User: The target is a bacterial acyl carrier protein.
Target sequence: MTEQEIIEKTNRVFEEAFEIEAERLVPDAHIFSDLGLDSLDIVDLIVALQKSFGVKIRNEEAVRDIRTLADIYRFIATIKQDEAAKQG
Starting minibinder: KKKKKKRAKRRRVLREIYEEAAARLGAEAETEELSDEEAFWKMFSTLQRQFGDLDELWRVVEAAV

Predicted structure:
Amino acid sequence: MTEQEIIEKTNRVFEEAFEIEAERLVPDAHIFSDLGLDSLDIVDLIVALQKSFGVKIRNEEAVRDIRTLADIYRFIATIKQDEAAKQG
Amino acid sequence: KKKKKKRAKRRRVLREIYEEAAARLGAEAETEELSDEEAFWKMFSTLQRQFGDLDELWRVVEAAV
């Protein structure tokens, strides 16, 4: 899965599930303060991303490092890479 | 738009599921004094321990919505 695919699918989740305008979805946007999600929204976001990408998100410590939209992109890329290594 | 109603319902359902999971694990569900990040971590870890796999959580939320 390419980085661009990750960005596009992630941004669609924010637009469709959380009603965030596409122009606000910049890589430096803080999930809480800039995009207006709270802790409960983030839990729902993780569930939605897991569904969208077909991955399992089990490492809560890595999730604690997520602050910005770009952090989410990198987080998903890491999970996809780890799954490929497990399969391979 | 119509997605606003779905977001609010999902939040309500998810909060109920979290509170039930915390009770089952004998944990406090209170997050009021926590930062958003700390509250998220507490909720996420609690749900992950209860369900082990968030696919089941997703299915429960979708069924309730």
All structures and binding effects here are predictions, not measurements.

We are deciding which designs to keep, so should the V13A, S45T variant bind worse than the starting design?

Reply: No, it is predicted to bind better and becomes the running best. Binder position 13, in helix 1, has no stable contact as valine or alanine. In helix 2, Ser45 grazes the target's Glu60, whereas Thr45 grazes Asn59, which the binder's Phe44 and Gln48 now also meet. That may help, but neither mutation can be credited alone.

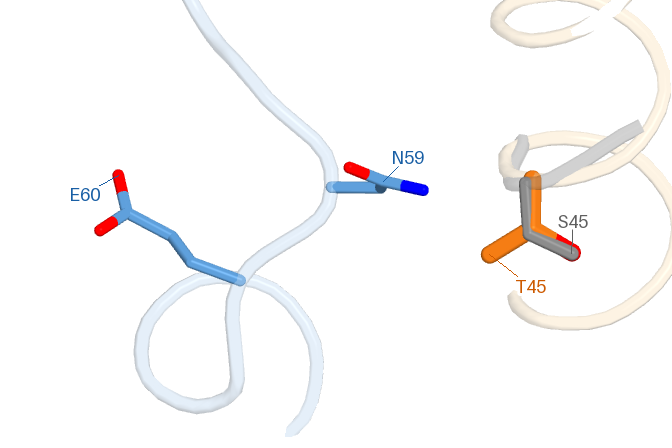
S45T near the target's Asn59 and Glu60, with the old side chain in gray, the new in orange and target residues in blue. Only one of the repeated predictions is pictured each time, with dashes for its possible hydrogen bonds; the text follows the consensus of the predictions, so the two can differ.

User: Does adding D36P and W58D reduce affinity?

Reply: No, they raise predicted affinity, and both are carried forward. In helix 3, Trp58 lies against the target's Val47 and Lys51; Asp58 stays by Val47 and forms a salt bridge with the lysine. In helix 2, Pro36 keeps the aspartate's contact with the target's Phe32, and both it and binder Phe40 gain backbone hydrogen bonds to target Ser39. Either the charge pairing or a better-seated helix could be responsible.

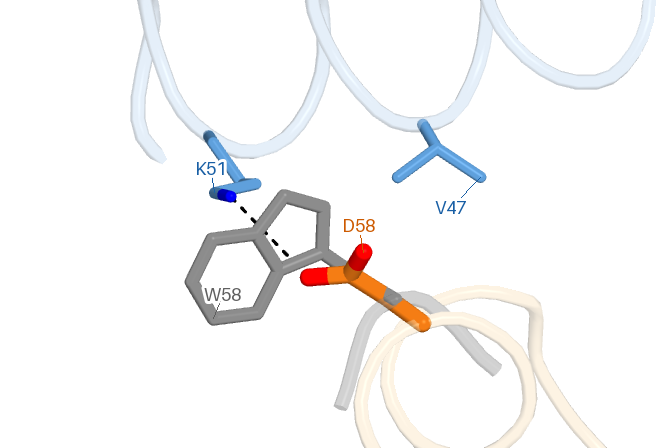
W58D with the target's Val47 and Lys51.

User: Do R7I and L54A together favour binding or disfavour it?

Reply: They strongly disfavour it in the prediction, so both are dropped. Arg7, in helix 1, forms a salt bridge with the target's Asp41, rests against Phe18 and hydrogen-bonds to its backbone. Ile7 offers only nonpolar contact with Ala17 and Phe18. In helix 3, Leu54 covers the target's Ile46 and Val47, while Ala54 meets Val47 and Gln50 but leaves Ile46. Both the lost polar anchor and the reduced hydrophobic cover could contribute.

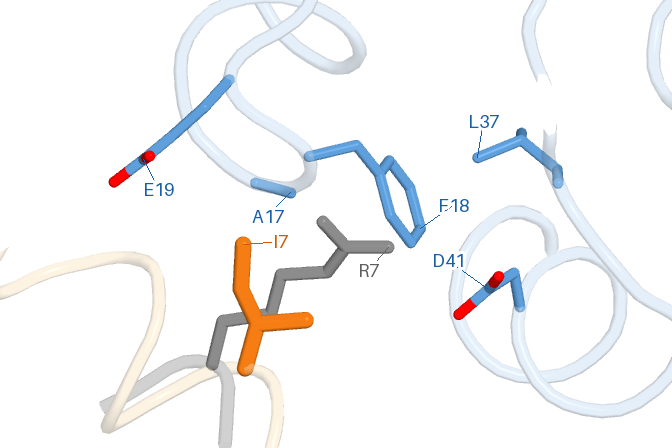
R7I with the target's Ala17, Phe18 and Asp41.

User: Should the R7A, P36K variant bind worse than the running best?

Reply: Yes, it is expected to bind worse and is set aside. Ala7 only brushes the target's Ala17, giving up the arginine's links to Phe18 and Asp41. Lys36 still meets target Phe32 but lacks the backbone hydrogen bond to Ser39. Both variants without Arg7 fare poorly, suggesting that it matters, though each carries a second mutation.

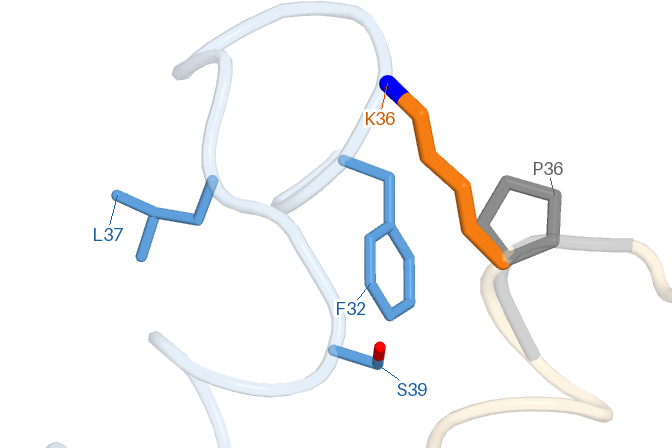
P36K with the target's Phe32 and Ser39.

User: Do R10S and F40S reduce affinity?

Reply: Yes, predicted affinity falls sharply, and neither is kept. Arg10, in helix 1, pairs with the target's Asp44, which serine hardly reaches. Phe40, in helix 2, nestles among the target's Ser39, Ile42, Val43, Ile46 and Val63; Ser40 retains only Ser39 and Ile42 and loses the backbone hydrogen bond. Leaving that hydrophobic patch unfilled is probably costly, but its share cannot be separated from the broken salt bridge.

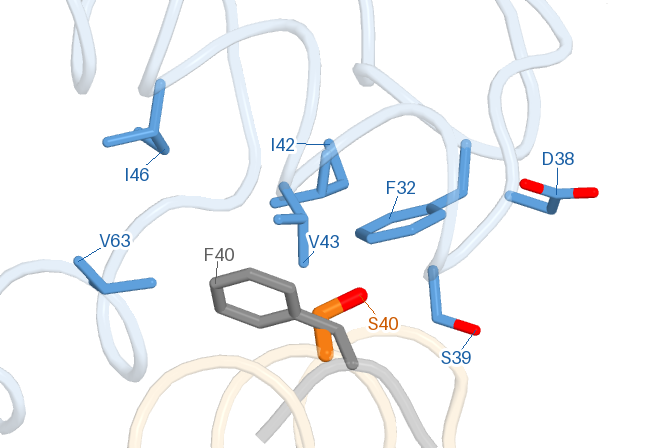
F40S with the target's Ser39, Ile42, Val43, Ile46 and Val63.

User: Does K1S favour binding or disfavour it?

Reply: It favours predicted binding and joins the running best. Neither lysine nor serine at the binder's N-terminus holds a contact in this model. Elsewhere, the binder's Arg10, Phe44 and Leu47 settle against the target's Asp44, Ile57 and Val43, respectively, while the backbone hydrogen bonds to Ser39 disappear. These scattered shifts give no clear explanation.

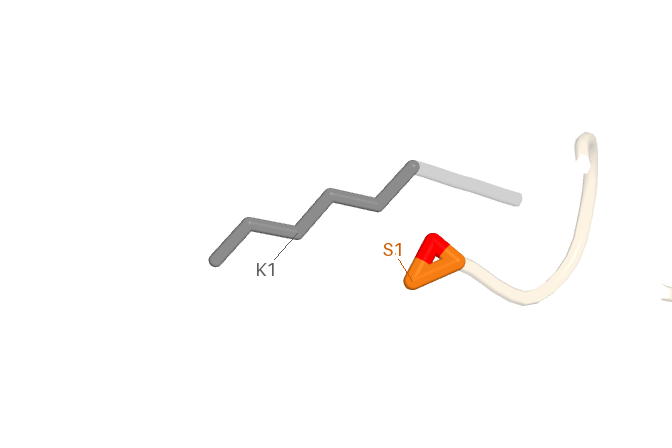
K1S, with no target residue close enough to be drawn.

User: Should the Q48L variant bind worse than the running best?

Reply: No, it should bind better according to the prediction, so Leu48 stays. Gln48, in helix 2, hydrogen-bonds to the backbone of the target's Ile57 and lies along Arg58 and Asn59. Leucine trades these for contact with Glu60, perhaps against the carbon portion of its side chain. The binder's Ser1 and Lys4 also gain hydrogen bonds to target Glu19, so the benefit may not be wholly local.

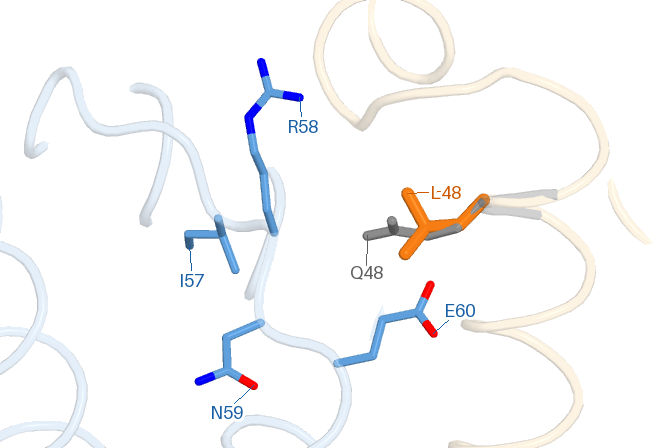
Q48L with the target's Ile57, Arg58, Asn59 and Glu60.

User: Does F44Y reduce affinity?

Reply: No, it leaves predicted affinity about as is, and Phe44 remains. This helix 2 residue sits against the target's Ile46, Glu60 and Val63. Tyrosine loses Glu60 but still covers Ile46 and Val63, suggesting that the ring does the work and the hydroxyl is merely tolerated.

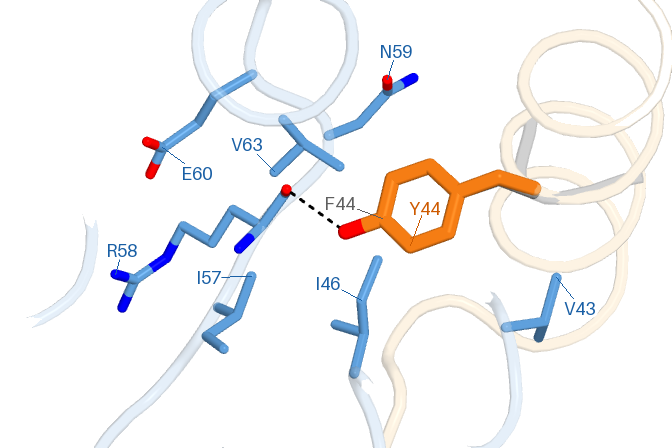
F44Y with the target's Ile46, Glu60 and Val63.

User: Does W41E favour binding or disfavour it?

Reply: The prediction is that it disfavours binding, so it is not adopted. Trp41, in helix 2, spreads across the target's Glu60 and Arg64. Glutamate forms a salt bridge with Arg64 but gives up that broad contact. An exposed ion pair, which competes with water, seems a poor substitute for the large ring.

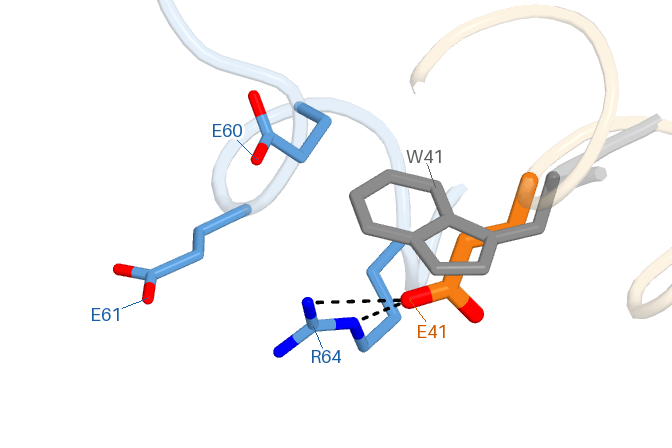
W41E with the target's Glu60, Glu61 and Arg64.

User: Should the K6R variant bind worse than the running best?

Reply: No, it is predicted to bind about the same, and Lys6 is retained. Neither residue at this helix 1 position makes lasting contact with the target, and the charge is unchanged. Binder Phe40 slips away from target Ile46, with no evident cost.

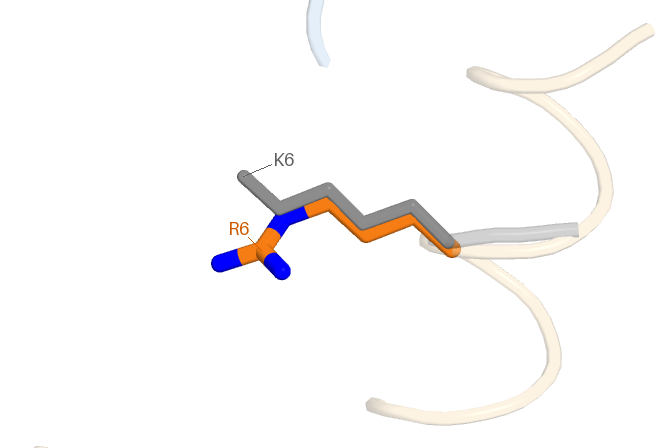
K6R, with no target residue near enough to show.

User: Does combining K3R with F44Y reduce affinity?

Reply: No, computed affinity is essentially unchanged, so neither is taken up. Arg3, in helix 1, only skims the target's Glu16 and Glu19, as lysine does. Tyr44 again keeps Ile46 and Val63 while leaving Glu60, and here it hydrogen-bonds to the backbone of target Arg58. Meanwhile, binder Ser1 loses its bond to Glu19. The new hydrogen bond brings no net gain.

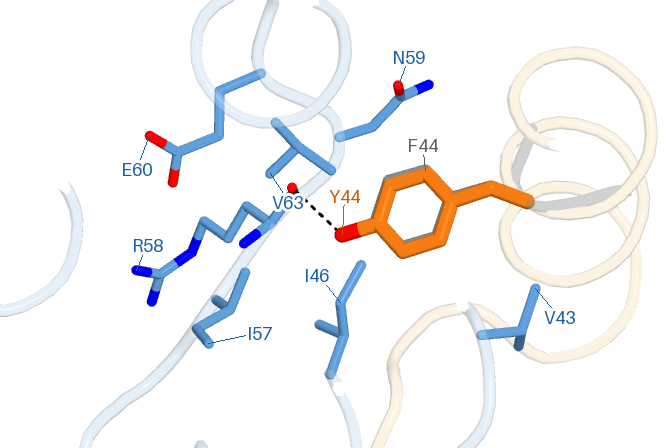
F44Y with the target's Ile46, Arg58, Glu60 and Val63.

User: Does E56A favour binding or disfavour it?

Reply: Neither, it seems from the prediction, and Glu56 stays. This helix 3 position has no persistent target contact with either side chain, which probably explains why removing its charge matters so little.

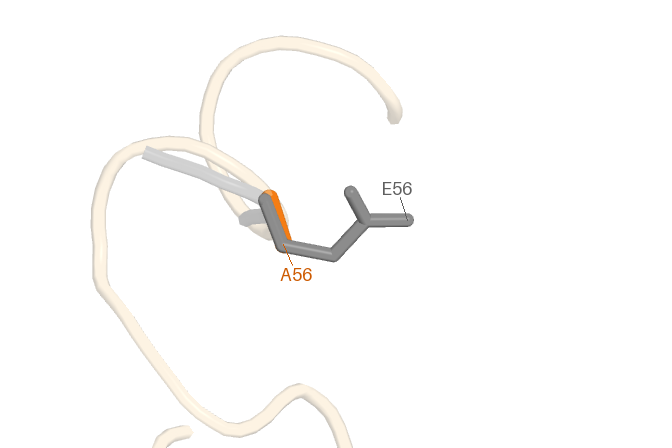
E56A, with no target residue within drawing range.

User: Should the M43L variant bind worse than the running best?

Reply: Yes, it is modelled to bind worse and is discarded. Met43, in helix 2, rests on the target's Ser39 and Leu40. Leucine keeps both and adds Val43, but binder Pro36 loses its backbone hydrogen bond to Ser39, and Lys4 and Asp58 fit less closely against target Glu19 and Lys51. The branched side chain may seat the binder less well than flexible methionine does.

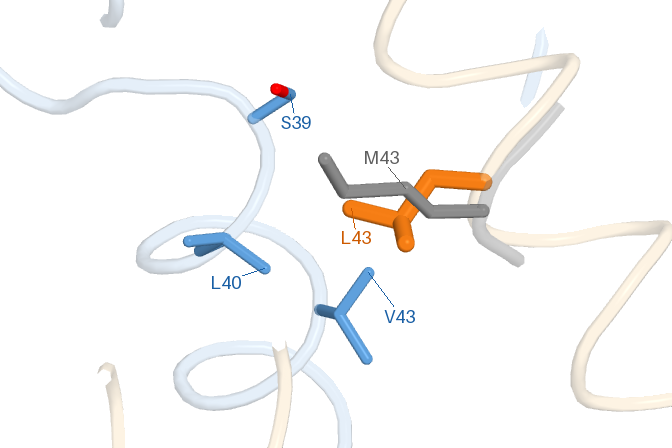
M43L with the target's Ser39, Leu40 and Val43.

User: Does F44A reduce affinity?

Reply: Yes, it greatly reduces predicted affinity, so the phenylalanine is kept. Alanine loses the target's Ile46 and Glu60 and scarcely reaches Val63. Binder Leu14 also comes away from target Leu40 and Val43. Since tyrosine is tolerated here, a large ring covering Ile46 and Val63 appears central to the interface.

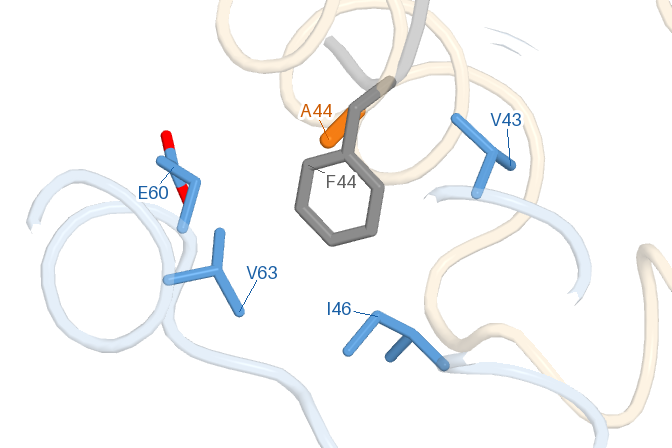
F44A with the target's Ile46, Glu60 and Val63.

User: Do K3R and P36D together favour binding or disfavour it?

Reply: Neither, going by the prediction, and the running best stands. Arg3 leans on the target's Glu16, which lysine only grazes. Asp36, the starting residue, matches proline's contact with target Phe32 and its backbone hydrogen bond to Ser39. Proline therefore looks dispensable, hinting that W58D supplies the earlier gain, though no variant isolates it.

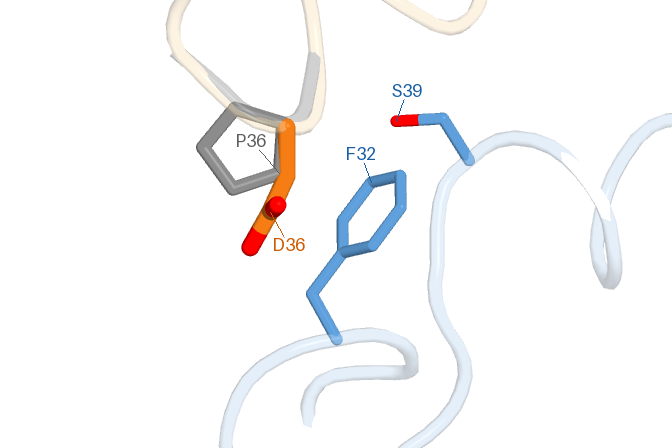
P36D with the target's Phe32 and Ser39.

User: Should the L57F variant bind worse than the running best?

Reply: Yes, it is predicted to bind worse, so Leu57 remains. In helix 3, the leucine lightly touches the target's Val43 and Val47. Phenylalanine presses against Val43, and helix 2 gains contacts, but the binder's Ser1 and Lys4 lose their hold on target Glu19. The extra bulk may shift the binder at the expense of helix 1.

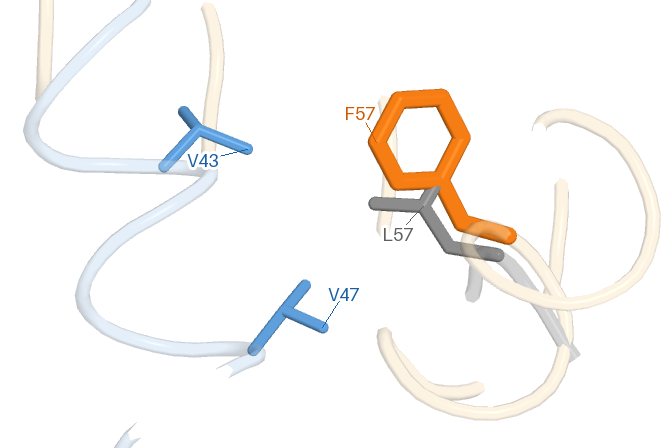
L57F with the target's Val43 and Val47.

User: Does W41G reduce affinity?

Reply: Yes, it lowers predicted affinity and is not carried forward. Glycine makes a backbone hydrogen bond to the target's Arg64 but cannot cover Glu60 and Arg64 as tryptophan does, and binder Glu37 loses contact with target Arg67. Glycine may also loosen the helix, but the similar result with glutamate points to the missing ring.

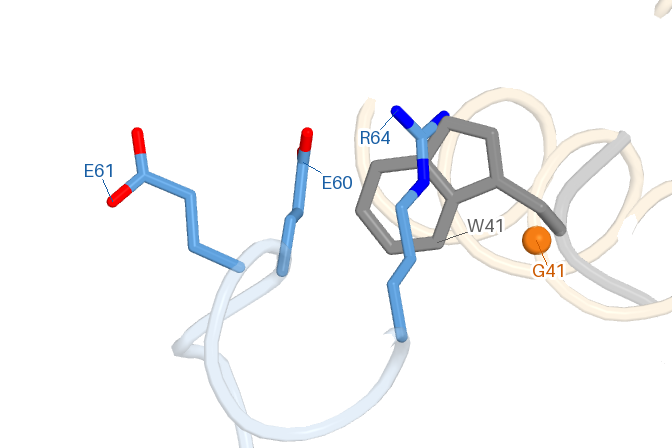
W41G with the target's Glu60, Glu61 and Arg64.

User: Which design is best overall?

Reply: The one carrying K1S, V13A, D36P, S45T, Q48L and W58D. It is predicted to bind far better than the start, with a confidently modelled interface.
Final sequence: SKKKKKRAKRRRALREIYEEAAARLGAEAETEELSPEEAFWKMFTTLLRQFGDLDELDRVVEAAV

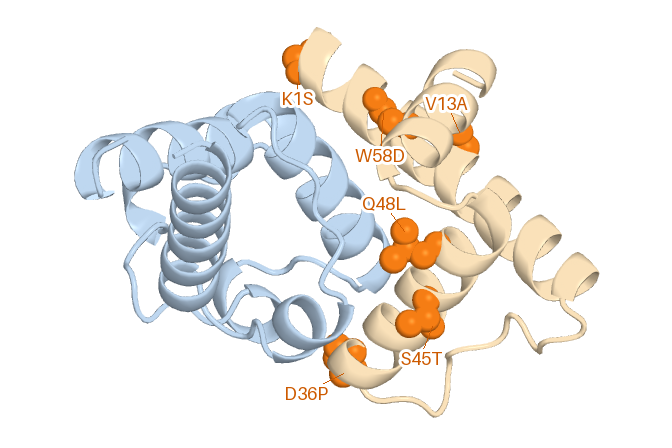
The whole final complex, with the target in pale blue, the binder in pale orange and side chains that differ from the start as orange spheres.

User: What does this target want from a binder?

Reply: The predictions favour a hydrophobic centre with matched charges around it. On binder helix 2, Phe40 and Phe44 cover the target patch formed by Ile42, Val43, Ile46 and Val63. The evidence is clearest at position 44, where either phenylalanine or tyrosine serves. Tryptophan is preferred at 41, over the target's Glu60 and Arg64, methionine at 43, by Ser39 and Leu40, and leucine at 48, by Glu60. The binder's Leu14 and Leu54 extend the nonpolar cover to target Leu40 and Val47.

On helix 1, Arg7, Arg10 and Arg11 pair with the target's acidic stretch of Asp38, Asp41 and Asp44. On helix 3, Asp55 and Asp58 pair with target Lys56 and Lys51. These charges look worth keeping, although none is tested alone. Binder positions 3, 6 and 56 tolerate the mutations tried, and 36 appears to accept proline or aspartate.

The predictions argue against shrinking the aromatic residues, removing the helix 1 arginines, branching at 43 or adding bulk at 57. They also caution against trading a broad ring contact for an exposed salt bridge.